Target, a UspA domain-containing protein from Archaea: MIFMFRKVLFPTDFSEGAYRAVEVFEKRNKMEVGEVILLHVIDEGTLEELMDGYSFFYDNAEIELKDIKEKLKEEASRKLQEKAEEVKRAFRAKNVRTIIRFGIPWDEIVKVAEEENVSLIILPSRGKLSLSHEFLGSTVMRVLRKTKKPVLIIKEVDENELAKTKGTSG

Starting design, a 67-residue minibinder: DEDDSLFIEIFIFNDGGTYSIFTLEEDSDGNLYALREDGTIVLELSADEDPDFLSVVERVIREVFLQ

Computed backbone of the complex, before any changes:
């Protein structure tokens, strides 16, 4: 097994971009990967919005925060487990582990990569209107600036996205 | 043409926190090219080699960082 693919961190936000990254591996990867760490970060902004909603109805924020976090973690865990089998096949992984974090996505991605001593971070990129690199999103750019681990960003040109770039929807 | 170029961007860090961007392109014959942002080809693989995605990524990293 090639060392760079021994332990790969793959963060997902369950978006279409994350799904397309899995499709690229399924279609184009013939190599075996050691372990894939499938990570989901529950964004602090999402938690804050839910806390504001619950504060409208409840006075005890301490109990409410714990309950909200447990519910969010349980839901994320179900989604990750559903994706783990798909990721194992697509990445040809010997093993897939799931990890759930709370915090700022780019910060937690960098932290998990160091804690797990991953050999590679794979980030999906939601394509913009350009076929070359242009705008990668704040999370991706911050991960690139903060990590010392190799990062692979996967962007596949979609004929529908290409048509939008050429003004078909204009 | 649905079998035209497939773009996969590869970001490779060095020790200085600087990153490089590479694009993988596939032509109609199945040949793969890894290019820098300015269009310079850093790796060319013939379709006859039956190149594999991660193998190409690993070779690009070697060509750039192990020179």
């Amino acid at each position: 097994m090639i060392f760079m693919f021994r332990k790969v961190l793959f963060p997902t936000d369950f978006s279409e971009g994350a799904y397309r990254a899995v499709e690229v591996f399924e279609k184009r990867n013939k190599m075996e990967v050691g372990e894939v760490i499938l990570l989901h970060v529950i964004d602090e902004g999402t938690l804050e919005e839910l806390m504001d909603g619950y504060s409208f109805f409840y006075d005890n924020a301490e109990i409410e925060l714990k309950d909200i976090k447990e519910k969010l973690k349980e839901e994320a865990s179900r989604k990750l487990q559903e994706k783990a089998e798909e990721v194992k096949r697509a990445f040809r992984a010997k093993n897939v582990r799931t990890i759930i974090r709370f915090g700022i996505p780019w910060d937690e991605i960098v932290k998990v990569a160091e804690e797990e001593n991953v050999s590679l971070i794979i980030l999906p990129s939601r394509g913009k209107l350009s076929l070359s690199h242009e705008f990668l999103g704040s999370t991706v750019m911050r991960v690139l600036r903060k990590t010392k681990k190799p990062v692979l960003i996967i962007k596949e040109v979609d004929e529908n996205e290409l048509a939008k770039t050429k003004g078909t929807s204009g | 043409d649905e079998d035209d170029s497939l773009f996969i961007e590869i970001f490779i860090f060095n020790d200085g926190g600087t990153y490089s961007i590479f694009t993988l392109e596939e032509d109609s014959d199945g040949n793969l090219y890894a290019l820098r942002e300015d269009g310079t080809i850093v790796l060319e693989l013939s379709a006859d080699e039956d190149p594999d995605f991660l193998s190409v990524v690993e070779r690009v990293i070697r060509e750039v960082f192990l020179q």

The site centred on the target strand from V151 to K155, flanked by helix residues F25, R28 and L144 and by loops bearing M4, F5, K30, M31 and L131. The binder's first strand paired with that target strand through backbone hydrogen bonds, while its helix lay against target F5, F25 and their neighbours. All structures and binding effects here were model predictions, and experiments might show something different. Each mutant was made from the baseline, the best design up to that point.

Mutant 1 changed F to Y at position 7, in the binder's first strand. The edit was predicted to be neutral for binding. F7 had packed on target L131 and V157. Y7 kept both, reached L162 and formed a backbone hydrogen bond with V157. The added hydroxyl seemed tolerated, but the extra contacts brought no clear benefit, and the baseline stayed.

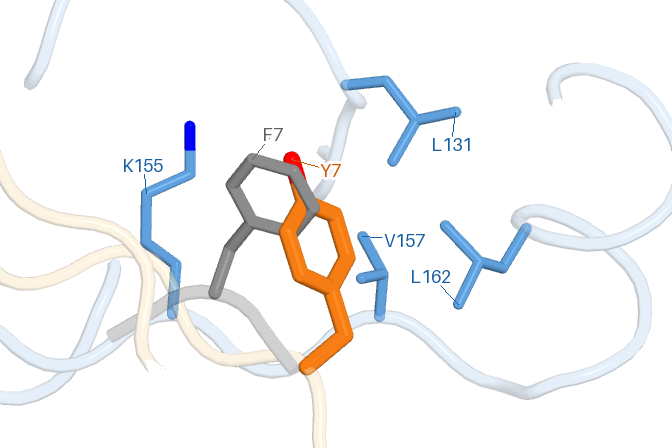
F to Y at position 7 near target L131, K155, V157 and L162, with the old side chain gray, the new one orange and target residues blue. Only one of the repeated predictions is pictured each time, with dashes for its possible hydrogen bonds; the text follows the consensus of the predictions, so the two can differ.

Mutant 2 changed E to R at position 9, along the same strand. In the model it performed worse against the target than the baseline. R9 retained the backbone hydrogen bond to target I153 but lost the packing that E9 had made on K155. Placing a positive charge beside that lysine was a likely cause. The edit was dropped.

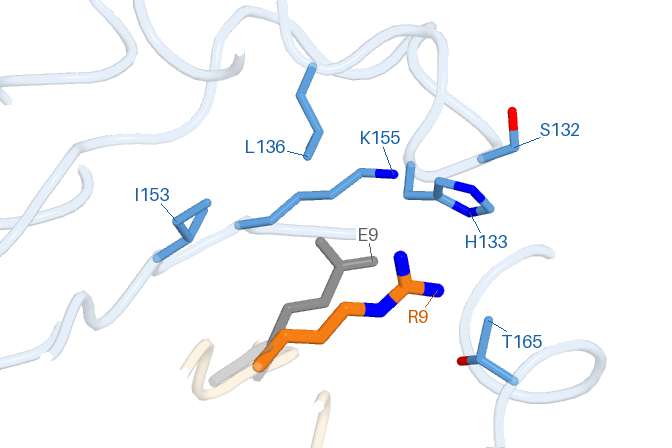
E to R at position 9, with target H133, L136, I153 and K155.

Mutant 3 carried L to A at position 54, in the helix. The binder was expected to bind about as well as before. L54 had touched target F5, F25, N29 and M31, whereas the small alanine reached only F5. New contacts from binder D52 to target N29 and M31, and from binder F53 to target V24, may have compensated. The baseline kept its leucine.

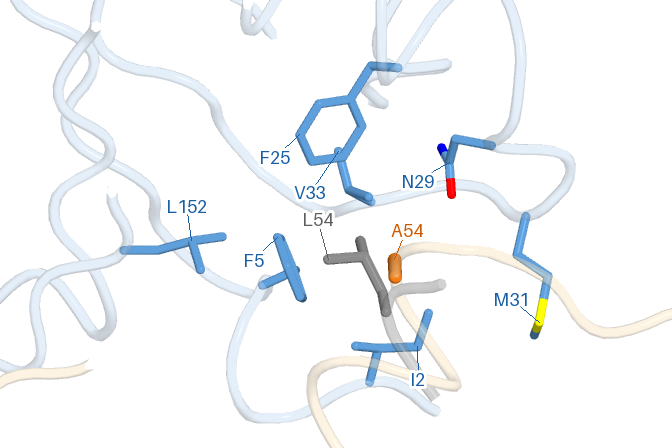
L to A at position 54, with target F5, F25, N29 and M31.

Mutant 4 changed the neighbouring helix residue, F to D at position 53. The prediction was that this weakened binding severely. F53 had packed on target F25 and R28, and with aspartate the binder could not be placed on the target with any confidence. A short, charged side chain was probably a poor substitute on this largely nonpolar surface, even with an arginine nearby. The edit was discarded.

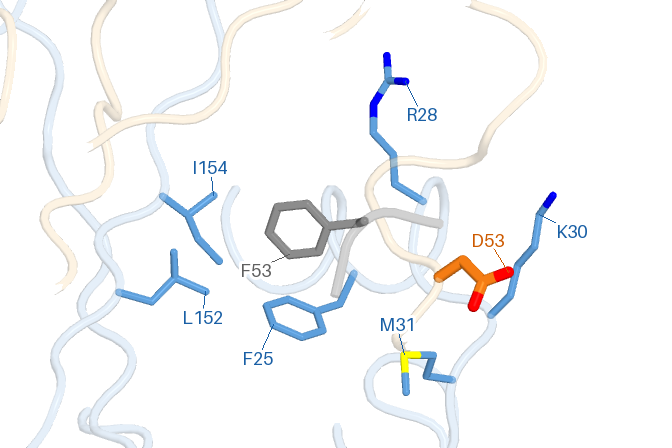
F to D at position 53, laid onto the earlier design's pose, with target F25, R28, L152 and I154.

Mutant 5 had I to A at position 8, in the first strand. Predicted affinity climbed. I8 had packed on target I154, while A8 only grazed the stretch from L152 to K155. Binder F7 lost target V157, but binder D52 gained packing on target N29, and binder F53 gained a backbone hydrogen bond with target R28. Removing bulk may have let the binder settle more comfortably. This became the baseline.

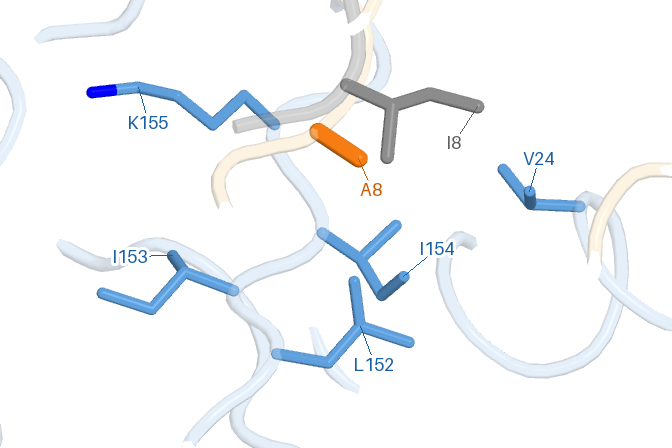
I to A at position 8, with target V24 and L152 through K155.

Mutant 6 changed D to E at position 52, in the loop before the helix. The edit was predicted to hurt binding. D52 had packed on target N29 and K30 and hydrogen-bonded to the K30 backbone. E52 kept only the K30 packing, the pose shifted, and binder F13 lost target K148. Since the charge was unchanged, the longer side chain seemed the likely problem. It was not kept.

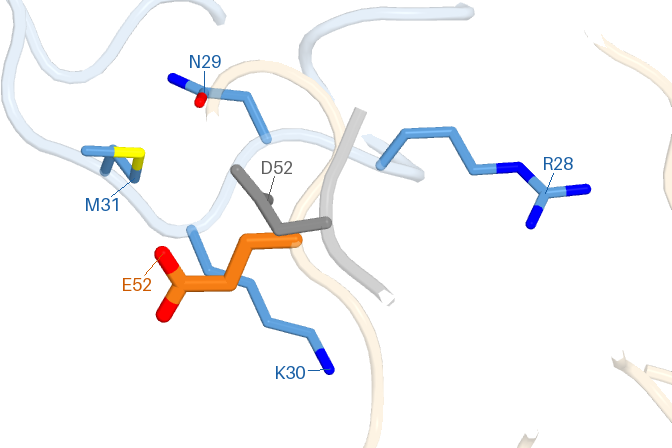
D to E at position 52, with target R28, N29, K30 and M31.

Mutant 7 combined E to Y at position 9 with Y to L at position 19, in the second strand. Its modelled performance fell below the baseline's. Y9 packed on target V24 and I154, giving up the backbone bond to I153 and the salt bridge E9 now made with K155. L19 scarcely reached target L144 and had no hydroxyl to replace the tyrosine's hydrogen bonds to the L144 and T147 backbone. The binder shifted, and its F11 lost the backbone bond to target V151. Disrupted strand pairing could explain the result, but neither edit could be blamed alone. Both were dropped.

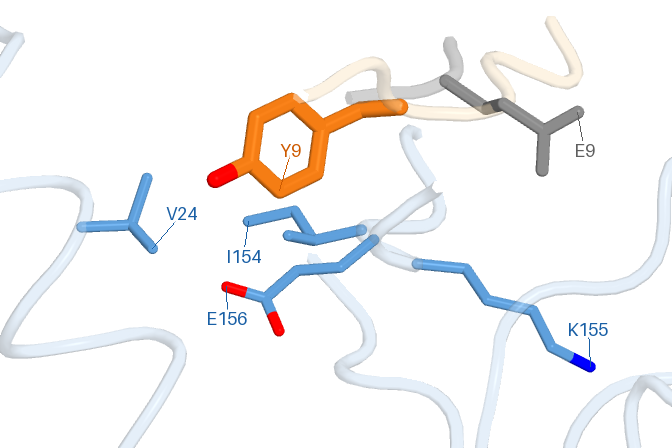
E to Y at position 9, with the old binder laid onto the new pose and target V24, I154, K155 and E156 drawn.

Mutant 8 made three edits: F to M at position 11 in the first strand, E to R at position 26 in the second, and D to N at position 50 in the loop. This binder was expected to bind less well. M11 still packed on target L144 and I153 and added L136, but the pose moved and the backbone bonds to target V151 and I153 disappeared. Reversing one charge and neutralising another removed the salt bridges from binder E26 to target R28 and from binder D50 to target K30. Any of these losses could have mattered, and the baseline stood.

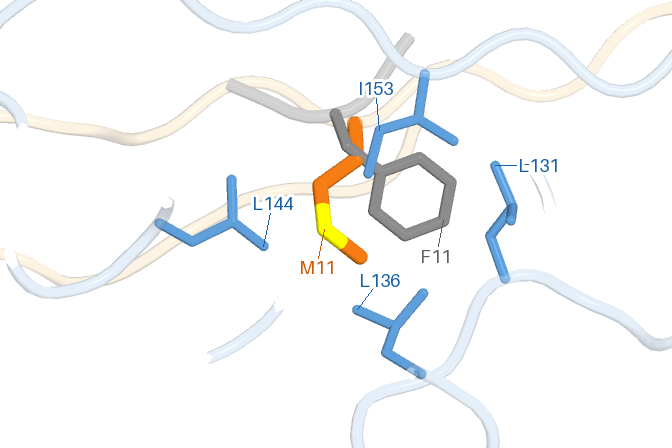
F to M at position 11, with the old binder laid onto the new pose and target L131, L136, L144 and I153 drawn.

Mutant 9 combined E to I at position 9, F to I at position 11 and D to Q at position 50. Together they were predicted to weaken binding. I9 traded the salt bridge with target K155 for packing on L129 and L131, and I11 reproduced the phenylalanine's contacts. Both backbone bonds survived. The uncharged Q50, however, lost the salt bridge to target K30, and as the pose shifted binder L54 left target M31. The individual effects could not be separated, and the set was rejected.

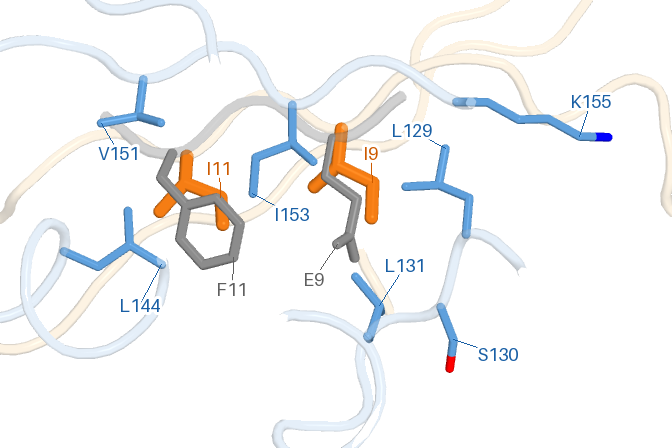
E to I at position 9 and F to I at position 11, with target L129, L131, L144, V151 and I153.

Mutant 10 had I to A at position 10, in the first strand. Computed affinity was roughly preserved. I10 had only brushed target V151 and L152. In a shifted pose, A10 packed on target L129 and made a backbone hydrogen bond with K155, while the bonds to target V151 and I153 were lost. One strand pairing had apparently replaced another of similar worth. The baseline remained.

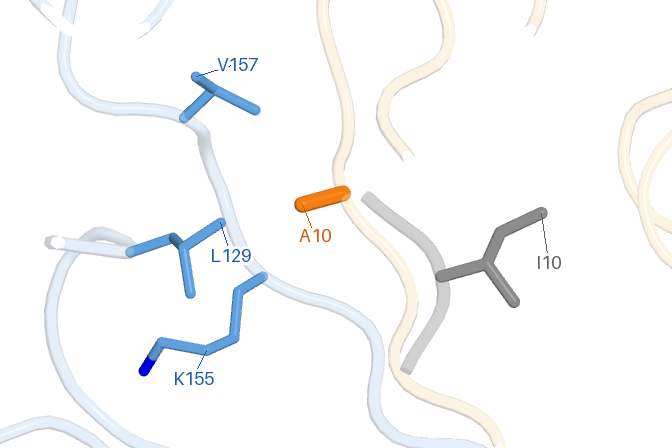
I to A at position 10, with the old binder laid onto the new pose and target L129, K155 and V157 drawn.

Mutant 11 carried S to E at position 5, F to V at position 7 and D to S at position 52. The combination was predicted to help binding. S5 had barely reached target E161, and E5 had no consistent partner. V7, a residue well suited to strands, kept the backbone bond that F7 now made with target K155. The short S52 still packed on target N29 and K30, though without the hydrogen bond. Elsewhere, binder Y19 gained a hydrogen bond to the target K149 backbone and binder D50 packed on target K30. The improvement may have been indirect and could not be assigned to one edit. All three entered the baseline.

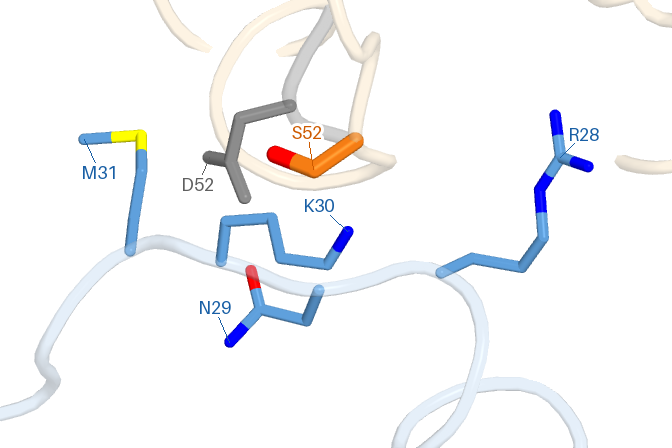
D to S at position 52, with target R28, N29, K30 and M31.

Mutant 12 changed F to I at position 53. It was modelled as outperforming the baseline. F53 had by now been packing on target V24, F25, R28 and I154. I53 kept F25, R28 and the backbone bond with R28, exchanging the other two for N29 and L152. Taken with the aspartate result, this suggested that the position needed a nonpolar side chain but not an aromatic ring. The edit was carried forward.

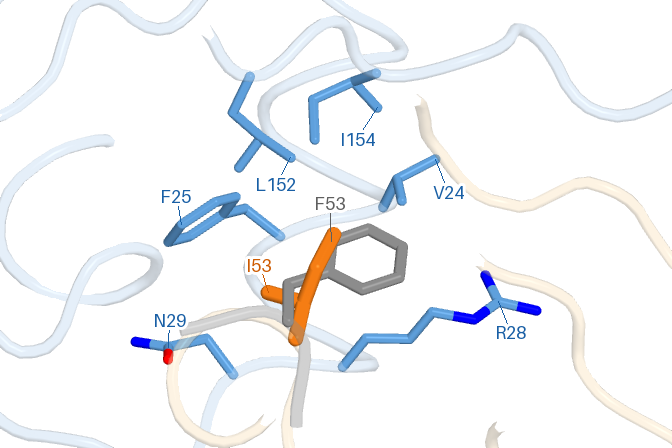
F to I at position 53, with target V24, F25, R28, N29, L152 and I154.

Mutant 13 paired E to I at position 9 with L to I at position 24, in the second strand. The binder was expected to bind better. I9 kept the backbone bond to target I153 and packed on L129 and L131, a natural match for a hydrophobic side chain. Target K155, released by E9, formed a salt bridge with binder E5. Binder I10 gained target L152 and binder T23 gained target L131, although binder I53 lost target F25 and N29.

Position 24 made no lasting target contact with either residue, so I9 was the more obvious contributor, but it was never tested alone. The same edit had appeared in mutant 9, suggesting that the accompanying edits or the different baseline had decided that result. This pair became the baseline.

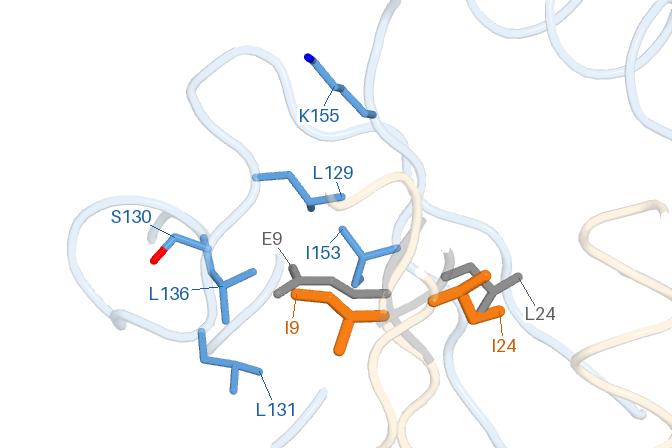
E to I at position 9 and L to I at position 24, with target L129, L131, I153 and K155.

Mutant 14 combined E to K at position 44, in the fourth strand, with S to G at position 55, in the helix. The model left binding essentially unchanged. Position 44 had no stable contact with the target under either charge. S55 had packed on target M31, which glycine hardly touched, so that contact seemed to count for little. Neither edit was kept.

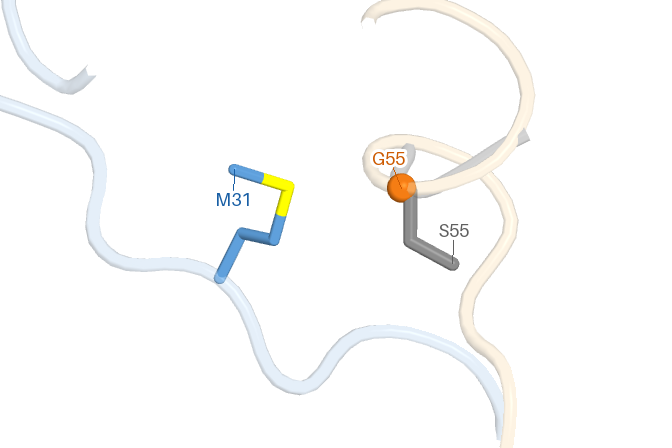
S to G at position 55, with target M31.

Mutant 15 had F to Y at position 65, late in the helix. Predicted affinity held level. Neither ring engaged the target, so the hydroxyl had no target partner to gain. Elsewhere, binder E5 picked up packing on target K155 and binder I53 lost target L152. The baseline was retained.

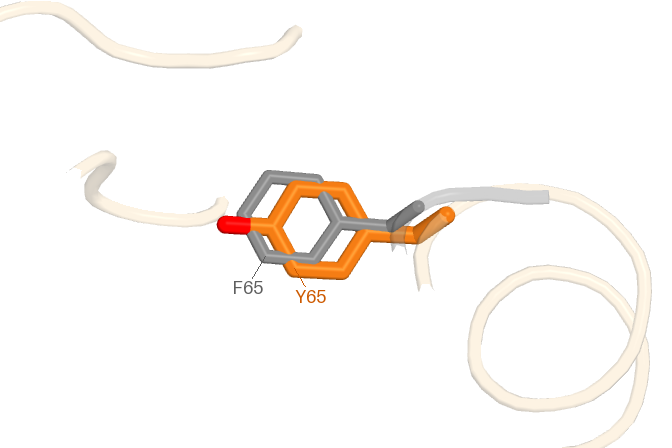
F to Y at position 65, with no target residue close enough to draw.

Mutant 16 changed I to L at position 10. The edit was predicted to make little difference to binding. Both side chains packed on target L152, which seemed indifferent to where the chain branched. Isoleucine stayed.

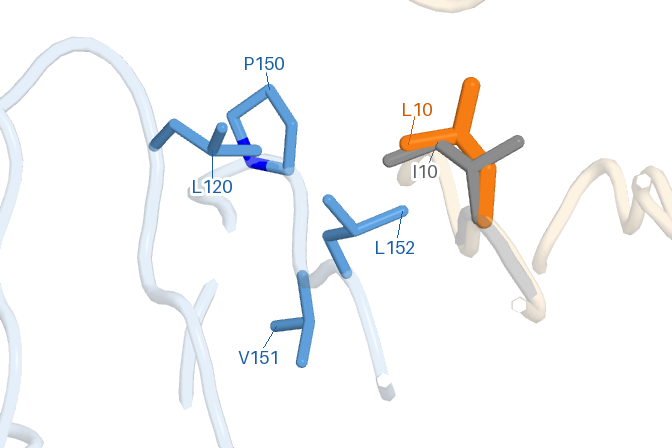
I to L at position 10, with target L120, P150, V151 and L152.

The best design overall was mutant 13, whose sequence was: DEDDELVAIIFIFNDGGTYSIFTIEEDSDGNLYALREDGTIVLELSADEDPSILSVVERVIREVFLQ

It differed from the start by E5, V7, A8, I9, I24, S52 and I53. Its interface was modelled with confidence, and it was predicted to bind far better than the starting design.

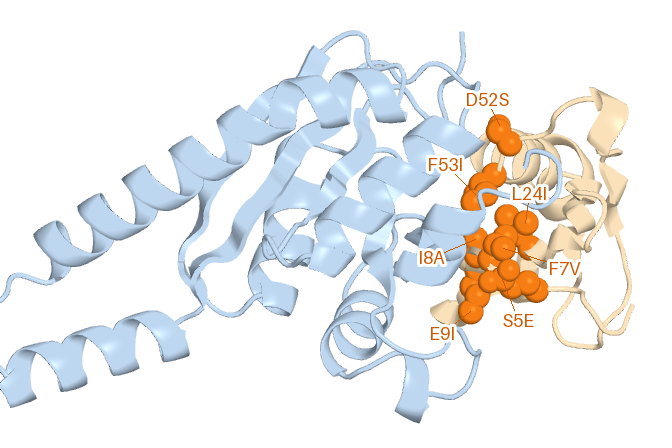
The whole final complex, with the target pale blue, the binder pale orange and the side chains that differ from the start as orange spheres.

The predictions favored a binder that extended the target's sheet, with backbone bonds from binder positions 7, 9 and 11 to target K155, I153 and V151. Around that pairing they favored a small residue at 8 and, in the best design, nonpolar side chains at 9 against target L129 and L131 and at 11 against L144 and I153. Binder Y19 added hydrogen bonds to the neighbouring target loop. On the helix side, they favored a hydrophobic residue at 53, isoleucine over phenylalanine, preceded by a short one at 52. Binder L54, V57 and I61 covered the patch around target M4 and F5, though 54 tolerated alanine, as did 10. Acidic binder residues 5, 26 and 50 met target K155, R28 and K30, without their separate worth being established.

The edits to avoid, as modelled, were aspartate at 53 above all, then arginine at 9 and glutamate at 52. Combinations that removed the Y19 hydroxyl or the D50 charge also fared worse.